# Antibody Fv changes against ribosomal protein eL22

The antibody Fv covers a largely acidic surface of large ribosomal subunit protein eL22: two short helical stretches, neighbouring loops, a strand tyrosine and the C-terminal tail. All structures and binding outcomes here are predictions, with no experiments behind them.

Target: MGKQTVFKKGGKTQKKIALKYTINCKLPIEDNVIVLNDFENFLKQRIKVDGKAGNLGSSVTVSKDSQSVVVQSSIPFSKRYLKYLSKKYLKKQELKEYLRVVATGKNNYELRYFNIQNDEAAE

Starting Fv: VH: EVHLQQSGPELVKPGASVKMSCKTSGYTFRYHAIHWMKQSHGKSLEWIGGISPYDGETTYNQKFKVRATLTVGRSSSTAYMDLRSLTSEDSAVYYCVRKLFPLGNALDVWGAGTTVTVSS VL: DIVLTQSPGSLTVSLGQRATISCRASESLLYKGKNYLHWYQQKPGQSPKLLIYRASRLQFGIPARFNGSGSGTDFALTINPVEADDVATYFCQQSLQYPLTFGGGTKLEIK

In silico complex, binder last:
Amino acid sequence: MGKQTVFKKGGKTQKKIALKYTINCKLPIEDNVIVLNDFENFLKQRIKVDGKAGNLGSSVTVSKDSQSVVVQSSIPFSKRYLKYLSKKYLKKQELKEYLRVVATGKNNYELRYFNIQNDEAAE
Amino acid sequence: EVHLQQSGPELVKPGASVKMSCKTSGYTFRYHAIHWMKQSHGKSLEWIGGISPYDGETTYNQKFKVRATLTVGRSSSTAYMDLRSLTSEDSAVYYCVRKLFPLGNALDVWGAGTTVTVSS
Amino acid sequence: DIVLTQSPGSLTVSLGQRATISCRASESLLYKGKNYLHWYQQKPGQSPKLLIYRASRLQFGIPARFNGSGSGTDFALTINPVEADDVATYFCQQSLQYPLTFGGGTKLEIK
């Protein structure tokens, strides 16, 4: 579950969900292993809102920022759900054996290579 | 934009050594091995060896193992090959290349080559 | 060592036609469901450029008229349609085991 923003005013509590997650894709983008637009579009199509994929409405926004995908939400949206979808993307791209989704902060993920190997031929 | 910048041409006498460089840019150096290839004029490519910038581990073609030494300068993102005891048969273009593990260890980016001419 | 045999050694085609280059490996290149065979283009005076990786995957920035096929020991590179810019020598290369080895090359010319 991603961090929710709660603000207080004069002893009142107003709960407003404002979640923002990032997935840093610098490494695979630099290597031309992933196309950022493709990953962005995958998330737009797969994120479910009210049990239905493909229609985010105004509740969830998927965008790009430099070499990252950014997911913003005004409804409950767990960080773990985003990791799950990102792993699905890597599987679709046949990259699951090479890249992992690593938490790098409270609201941040990064795509990192598994165990960088020396010059061995295929095992 | 991944780029491998190789050092300039070498003209040397038989028995000499040459050390050539391969400066990388546009990617994170420690993640991908650098391999070296020999191409004699009009012929196919022959693998010399490879080095991991992560830990300096090397693998050599047995044909070259005695005469070739691969190293890296991690802080400069540069790979080096020292080739010793040169003969006229070593006159060739030498390429550094990046080996990309996610592509099945394909050689995805090549330097422009360093031409070595050994003349007596 | 794994030997890669390319055929033909040279090939002359007209613009707009299909060119097919064959590569045969002395041992299977299929390991855990993936073929460790790659194709490179080398234009005169230039370094090689990766076209196709793992037998059939198109490299970033390579036109779709290049197509790789085959599995195990028999592979092909198909260029359709052939354009003037395709004049080059083409090499297959295996990355399954050391030493890494290349085919002898196929020179493509336009008549």

Numbering runs sequentially along each chain, not by an antibody scheme. Each variant is compared with the baseline, the best design so far, and its changes are kept only if it does better.

## Heavy-chain H32F + A33S

In CDR-H1, H32 hydrogen-bonds to target D31 and rests against D31 and Y113, while A33 grazes target D119. Carrying H32F + A33S, the modelled complex appears less stable than the baseline.

No reliable binding geometry emerges. Phenylalanine cannot hydrogen-bond to the aspartate, a plausible but unisolated cause.

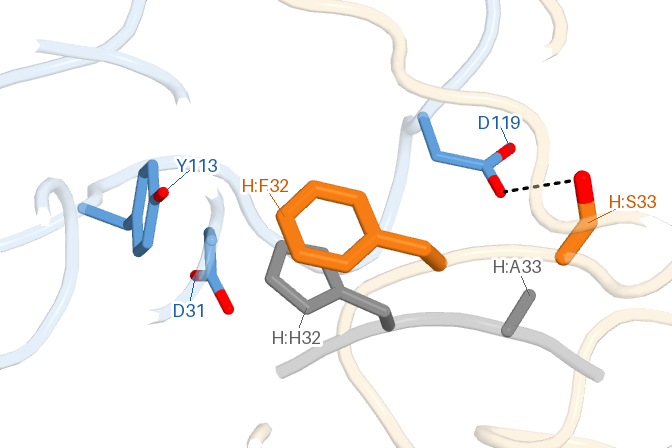
Heavy-chain H32F + A33S near target D31, Y113 and D119, with old side chains gray, new ones orange and target residues blue. Each close-up shows one of several predicted models, with close polar atoms joined by dashes; the text counts only contacts that most of the models share.

## Heavy-chain T28S + Y31L

Also in CDR-H1, T28 brushes target K26, L27 and E30, and Y31 lies against target L27, Y113 and I116. Compared with the baseline, T28S + Y31L produces looser predicted binding.

S28 only skims target L27, and L31 no longer reaches target I116. Leucine may cover this hydrophobic patch less well than a ring.

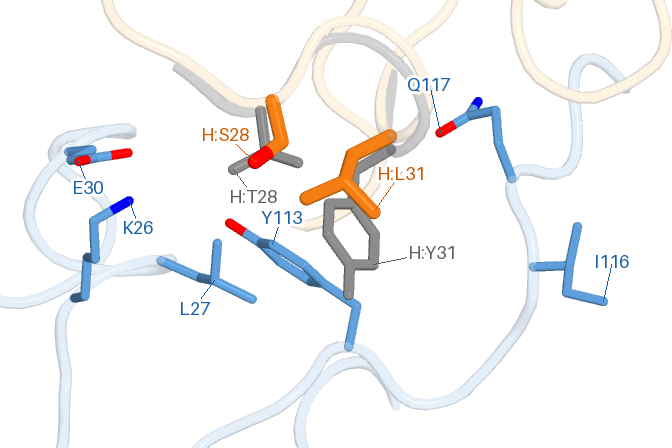
Heavy-chain T28S + Y31L with target L27, E30, Y113 and I116.

## Heavy-chain S52A + K99S

S52 in CDR-H2 grazes target N118 and D119, and K99 in CDR-H3 hydrogen-bonds to the D119 backbone. What S52A + K99S produces is essentially unaltered predicted binding.

Neither new residue keeps a steady contact. Heavy-chain Y27 and T28 gain contacts around target L27 and E30, perhaps compensating.

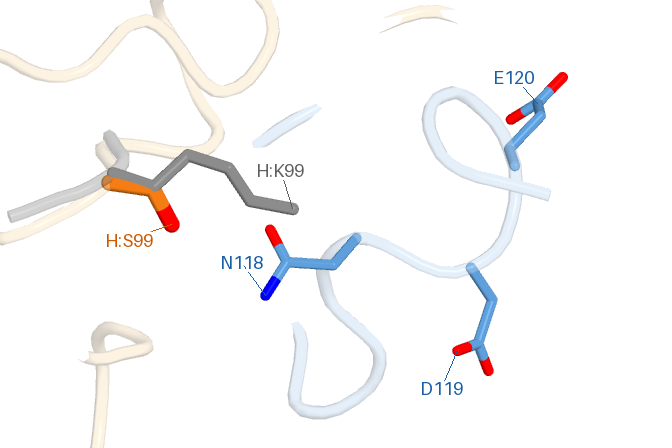
Heavy-chain K99S near target N118, D119 and E120.

## Heavy-chain K99H + P102Y

K99 bonds to the target D119 backbone, and P102, also in CDR-H3, nestles against target V33, Y98 and Y113. In simulations, the K99H + P102Y variant binds far less favorably than the baseline.

Its placement on the target is uncertain. Since serine is tolerated at 99, crowding by the new rings or loss of proline's rigidity seems likelier than a need for lysine.

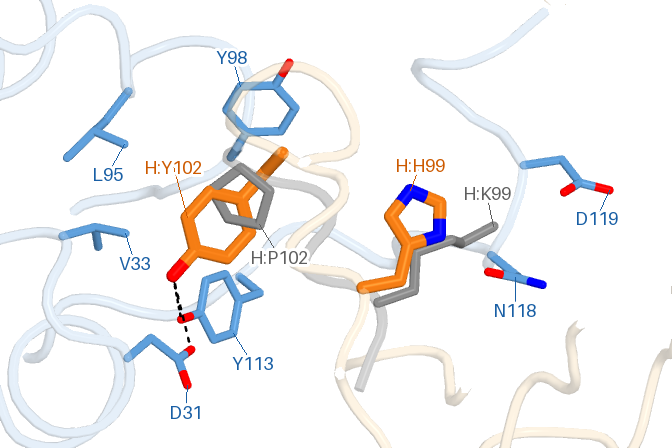
Heavy-chain K99H + P102Y among target V33, Y98, Y113 and D119.

## Heavy-chain D55L + light-chain S95W

Heavy-chain D55 in CDR-H2 has no lasting target contact, while light-chain S95 in CDR-L3 shares a backbone hydrogen bond with target A122. All told, this variant is predicted to bind much more weakly.

The model finds no dependable arrangement. Tryptophan may be too large to sit beside the target's tail.

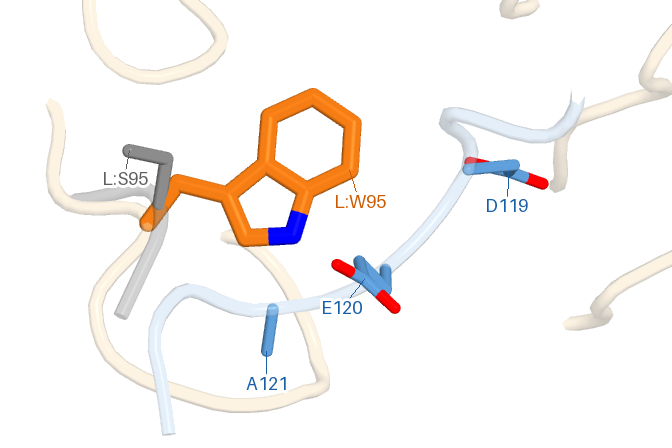
Light-chain S95W beside target D119, E120 and A121.

## Light-chain L96K + Q97S

In CDR-L3, L96 forms a backbone hydrogen bond with target A122, and Q97 barely reaches target A121. With L96K + Q97S, the predicted outcome is an improvement, and both changes enter the baseline.

K96 keeps that bond and adds a backbone bond and salt bridge to target E123, to which S97 also hydrogen-bonds. Pairing with this terminal glutamate probably outweighs its new proximity to the negatively charged light-chain E27.

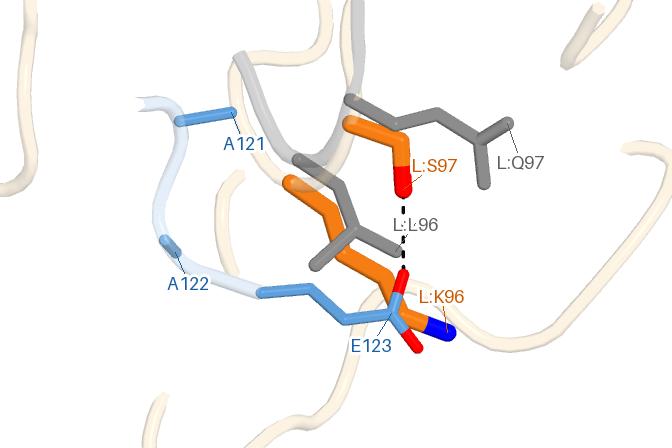
Light-chain L96K + Q97S with target A121, A122 and E123.

## Heavy-chain S52I + light-chain S95Y

Heavy-chain S52 now skims target I116, Q117 and D119, and light-chain S95 bonds to the target A122 backbone. Carrying both changes, the modelled complex appears far less stable than the baseline.

I52 meets target E120, and Y95 keeps the backbone bond while touching target A121. However, heavy-chain A33 and H35 lose their hold on target D119, suggesting that added bulk displaces the tail.

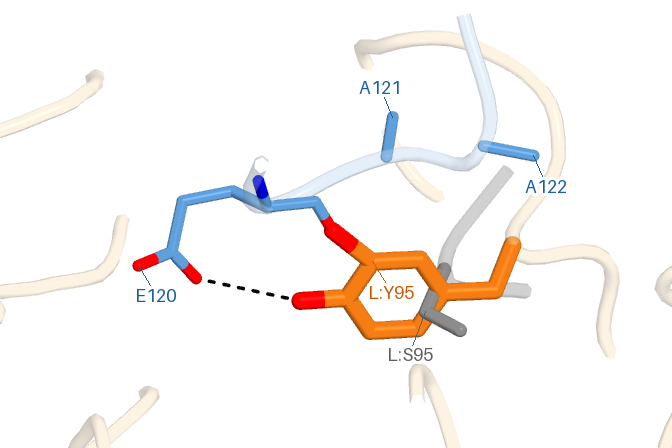
Light-chain S95Y beside target E120, A121 and A122.

## Heavy-chain F101K + light-chain R57D

Heavy-chain F101 in CDR-H3 rests on target Y98, Y113 and I116, and light-chain R57 in CDR-L2 forms a salt bridge with target E94. Compared with the baseline, the pair produces much tighter predicted binding, and both changes are carried forward.

K101 still lies against target Y98 and I116, but adds hydrogen bonds to the N115 backbone and N118, plus a salt bridge to E120. D57 has no steady contact. Lysine's greasy stem and charged tip seem to suit this mixed site, although neither change is tested alone.

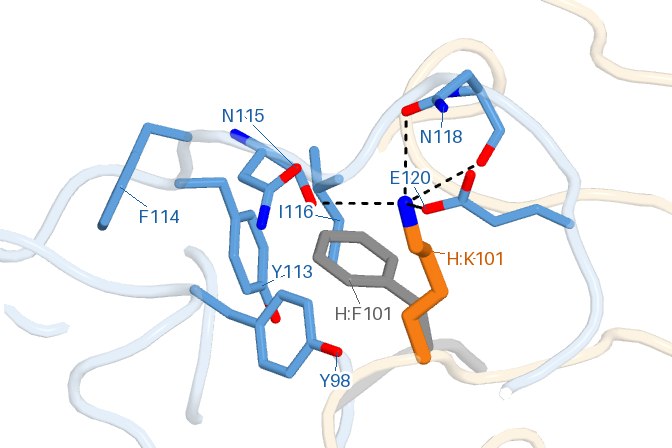
Heavy-chain F101K among target Y98, N115, I116, N118 and E120.

## Heavy-chain Y31K + light-chain Y31P

Heavy-chain Y31 covers target L27, Y113, I116 and Q117, while light-chain Y31 in CDR-L1 lies on target A122 and E123. What these changes produce is much weaker predicted binding.

Heavy-chain K31 retains only target I116, and light-chain P31 only target E123. Lysine probably fits the hydrophobic patch poorly, and proline may distort CDR-L1.

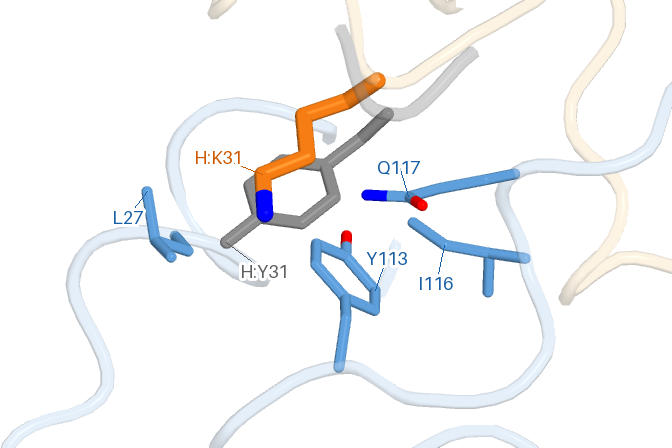
Heavy-chain Y31K near target L27, Y113, I116 and Q117.

## Heavy-chain Y31F + light-chain S97N

Heavy-chain Y31 sits on that same patch, and light-chain S97 hydrogen-bonds to target E123. In simulations, this variant binds about as favorably as the baseline.

F31 keeps target L27, Y113 and Q117, suggesting that the ring matters more than the hydroxyl. N97 loses the hydrogen bond, which seems dispensable.

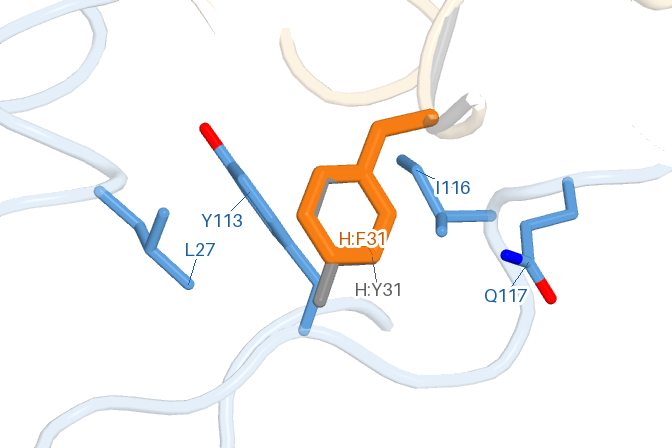
Heavy-chain Y31F near target L27, Y113, I116 and Q117.

## Heavy-chain G50D + N105Y

G50 in CDR-H2 grazes target D119, and N105 in CDR-H3 hydrogen-bonds to the target E120 backbone. All told, the G50D + N105Y variant is expected to bind more weakly.

D50 bonds to target N118, and Y105 lies along target D119 to A121 without the backbone bond. Extra bulk and negative charge may unsettle the acidic tail.

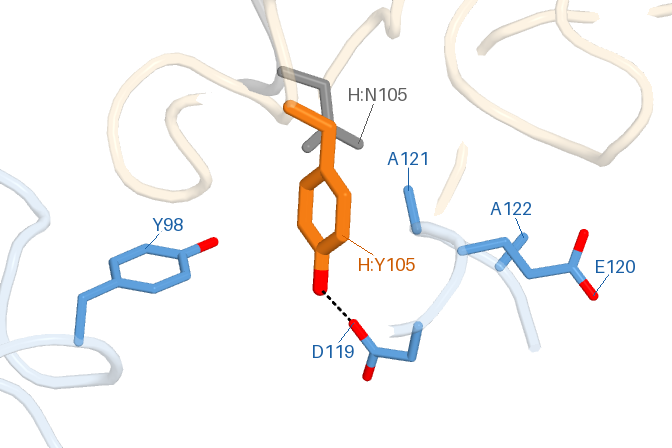
Heavy-chain N105Y beside target D119, E120 and A121.

## Heavy-chain Y27V + S52N

Y27 in CDR-H1 brushes target E30 and D31, and S52 now hydrogen-bonds to the target Q117 backbone. With Y27V + S52N, the predicted outcome is a decline.

N52 preserves that bond, and V27 gains a backbone bond to target E30. Heavy-chain Y31 loses target I116 and Q117, so CDR-H1 may have shifted.

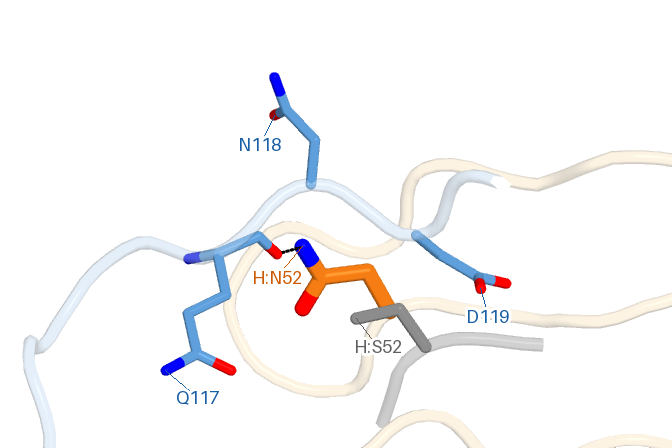
Heavy-chain S52N near target Q117, N118 and D119.

## Heavy-chain H32F + Y54A

H32 hydrogen-bonds to target D31 and touches Y113 and I116, while Y54 in CDR-H2 leans on target Q117. Carrying H32F + Y54A, the modelled complex appears far less stable than the baseline.

Both positions still touch the same residues, but the hydrogen bond is gone. Both H32F variants fare worse, hinting that this bond matters, though the smaller A54 may contribute.

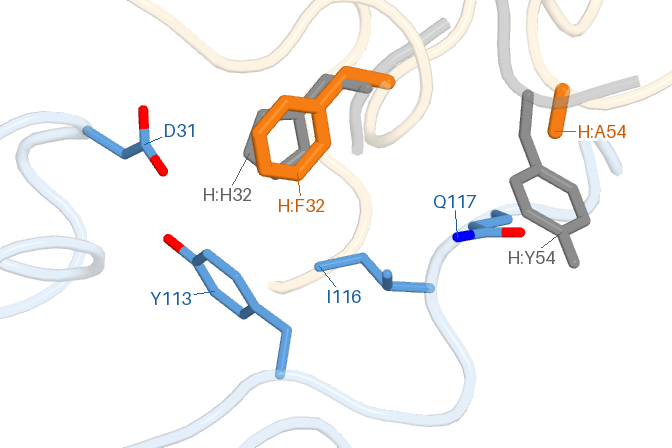
Heavy-chain H32F + Y54A with target D31, Y113, I116 and Q117.

## Light-chain Y31I + F60L

Y31 lies on target A122 and E123, and F60 in CDR-L2 on target N32 and V35. Compared with the baseline, Y31I + F60L produces roughly equivalent predicted binding.

Both replacements keep those contacts, so aliphatic side chains apparently suffice.

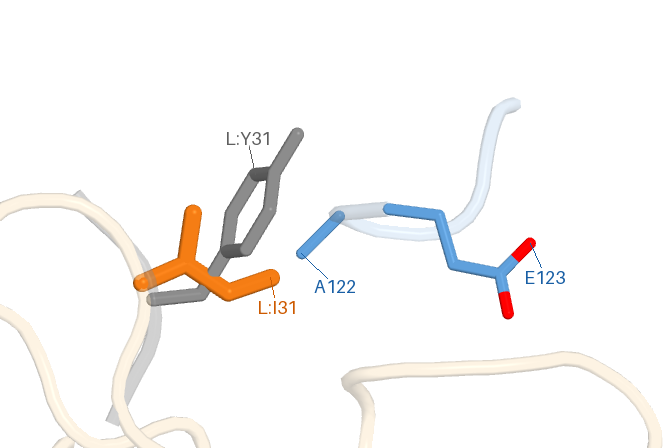
Light-chain Y31I beside target A122 and E123.

## The resulting design

The best design combines heavy-chain F101K with light-chain R57D + L96K + Q97S. It is predicted to bind far better than the starting Fv, with a confidently modelled interface.

Final Fv: VH: EVHLQQSGPELVKPGASVKMSCKTSGYTFRYHAIHWMKQSHGKSLEWIGGISPYDGETTYNQKFKVRATLTVGRSSSTAYMDLRSLTSEDSAVYYCVRKLKPLGNALDVWGAGTTVTVSS VL: DIVLTQSPGSLTVSLGQRATISCRASESLLYKGKNYLHWYQQKPGQSPKLLIYRASDLQFGIPARFNGSGSGTDFALTINPVEADDVATYFCQQSKSYPLTFGGGTKLEIK

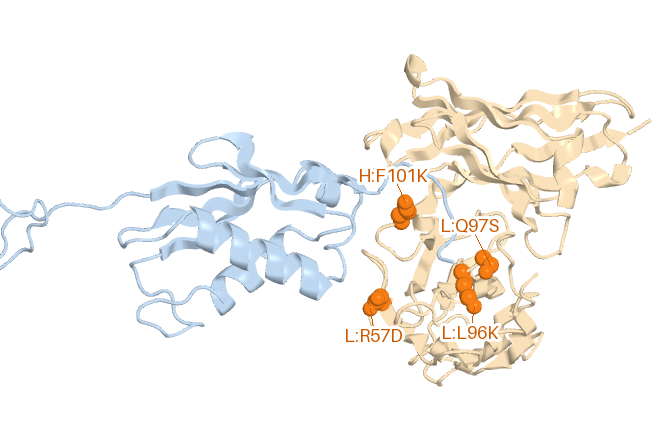
The whole final complex, with the target pale blue, the binder pale orange and side chains that differ from the start as orange spheres.

## What this target wants

The predictions favor positive charge facing the acidic tail: lysine at heavy-chain 101 for target E120 and at light-chain 96 for target E123. They also favor an aromatic ring at heavy-chain 31, over target L27 and Y113, and histidine at heavy-chain 32, which joins heavy-chain R98 in holding target D31. Compact heavy-chain P102 is best kept against target V33 and Y98. Light-chain 31 and 60 accept aliphatic replacements.

Variants with bulky rings at light-chain 95 or heavy-chain 102 and 105, aspartate at heavy-chain 50, or proline at light-chain 31 are all predicted to bind less well. Because changes come in pairs, each of these individual preferences remains an inference.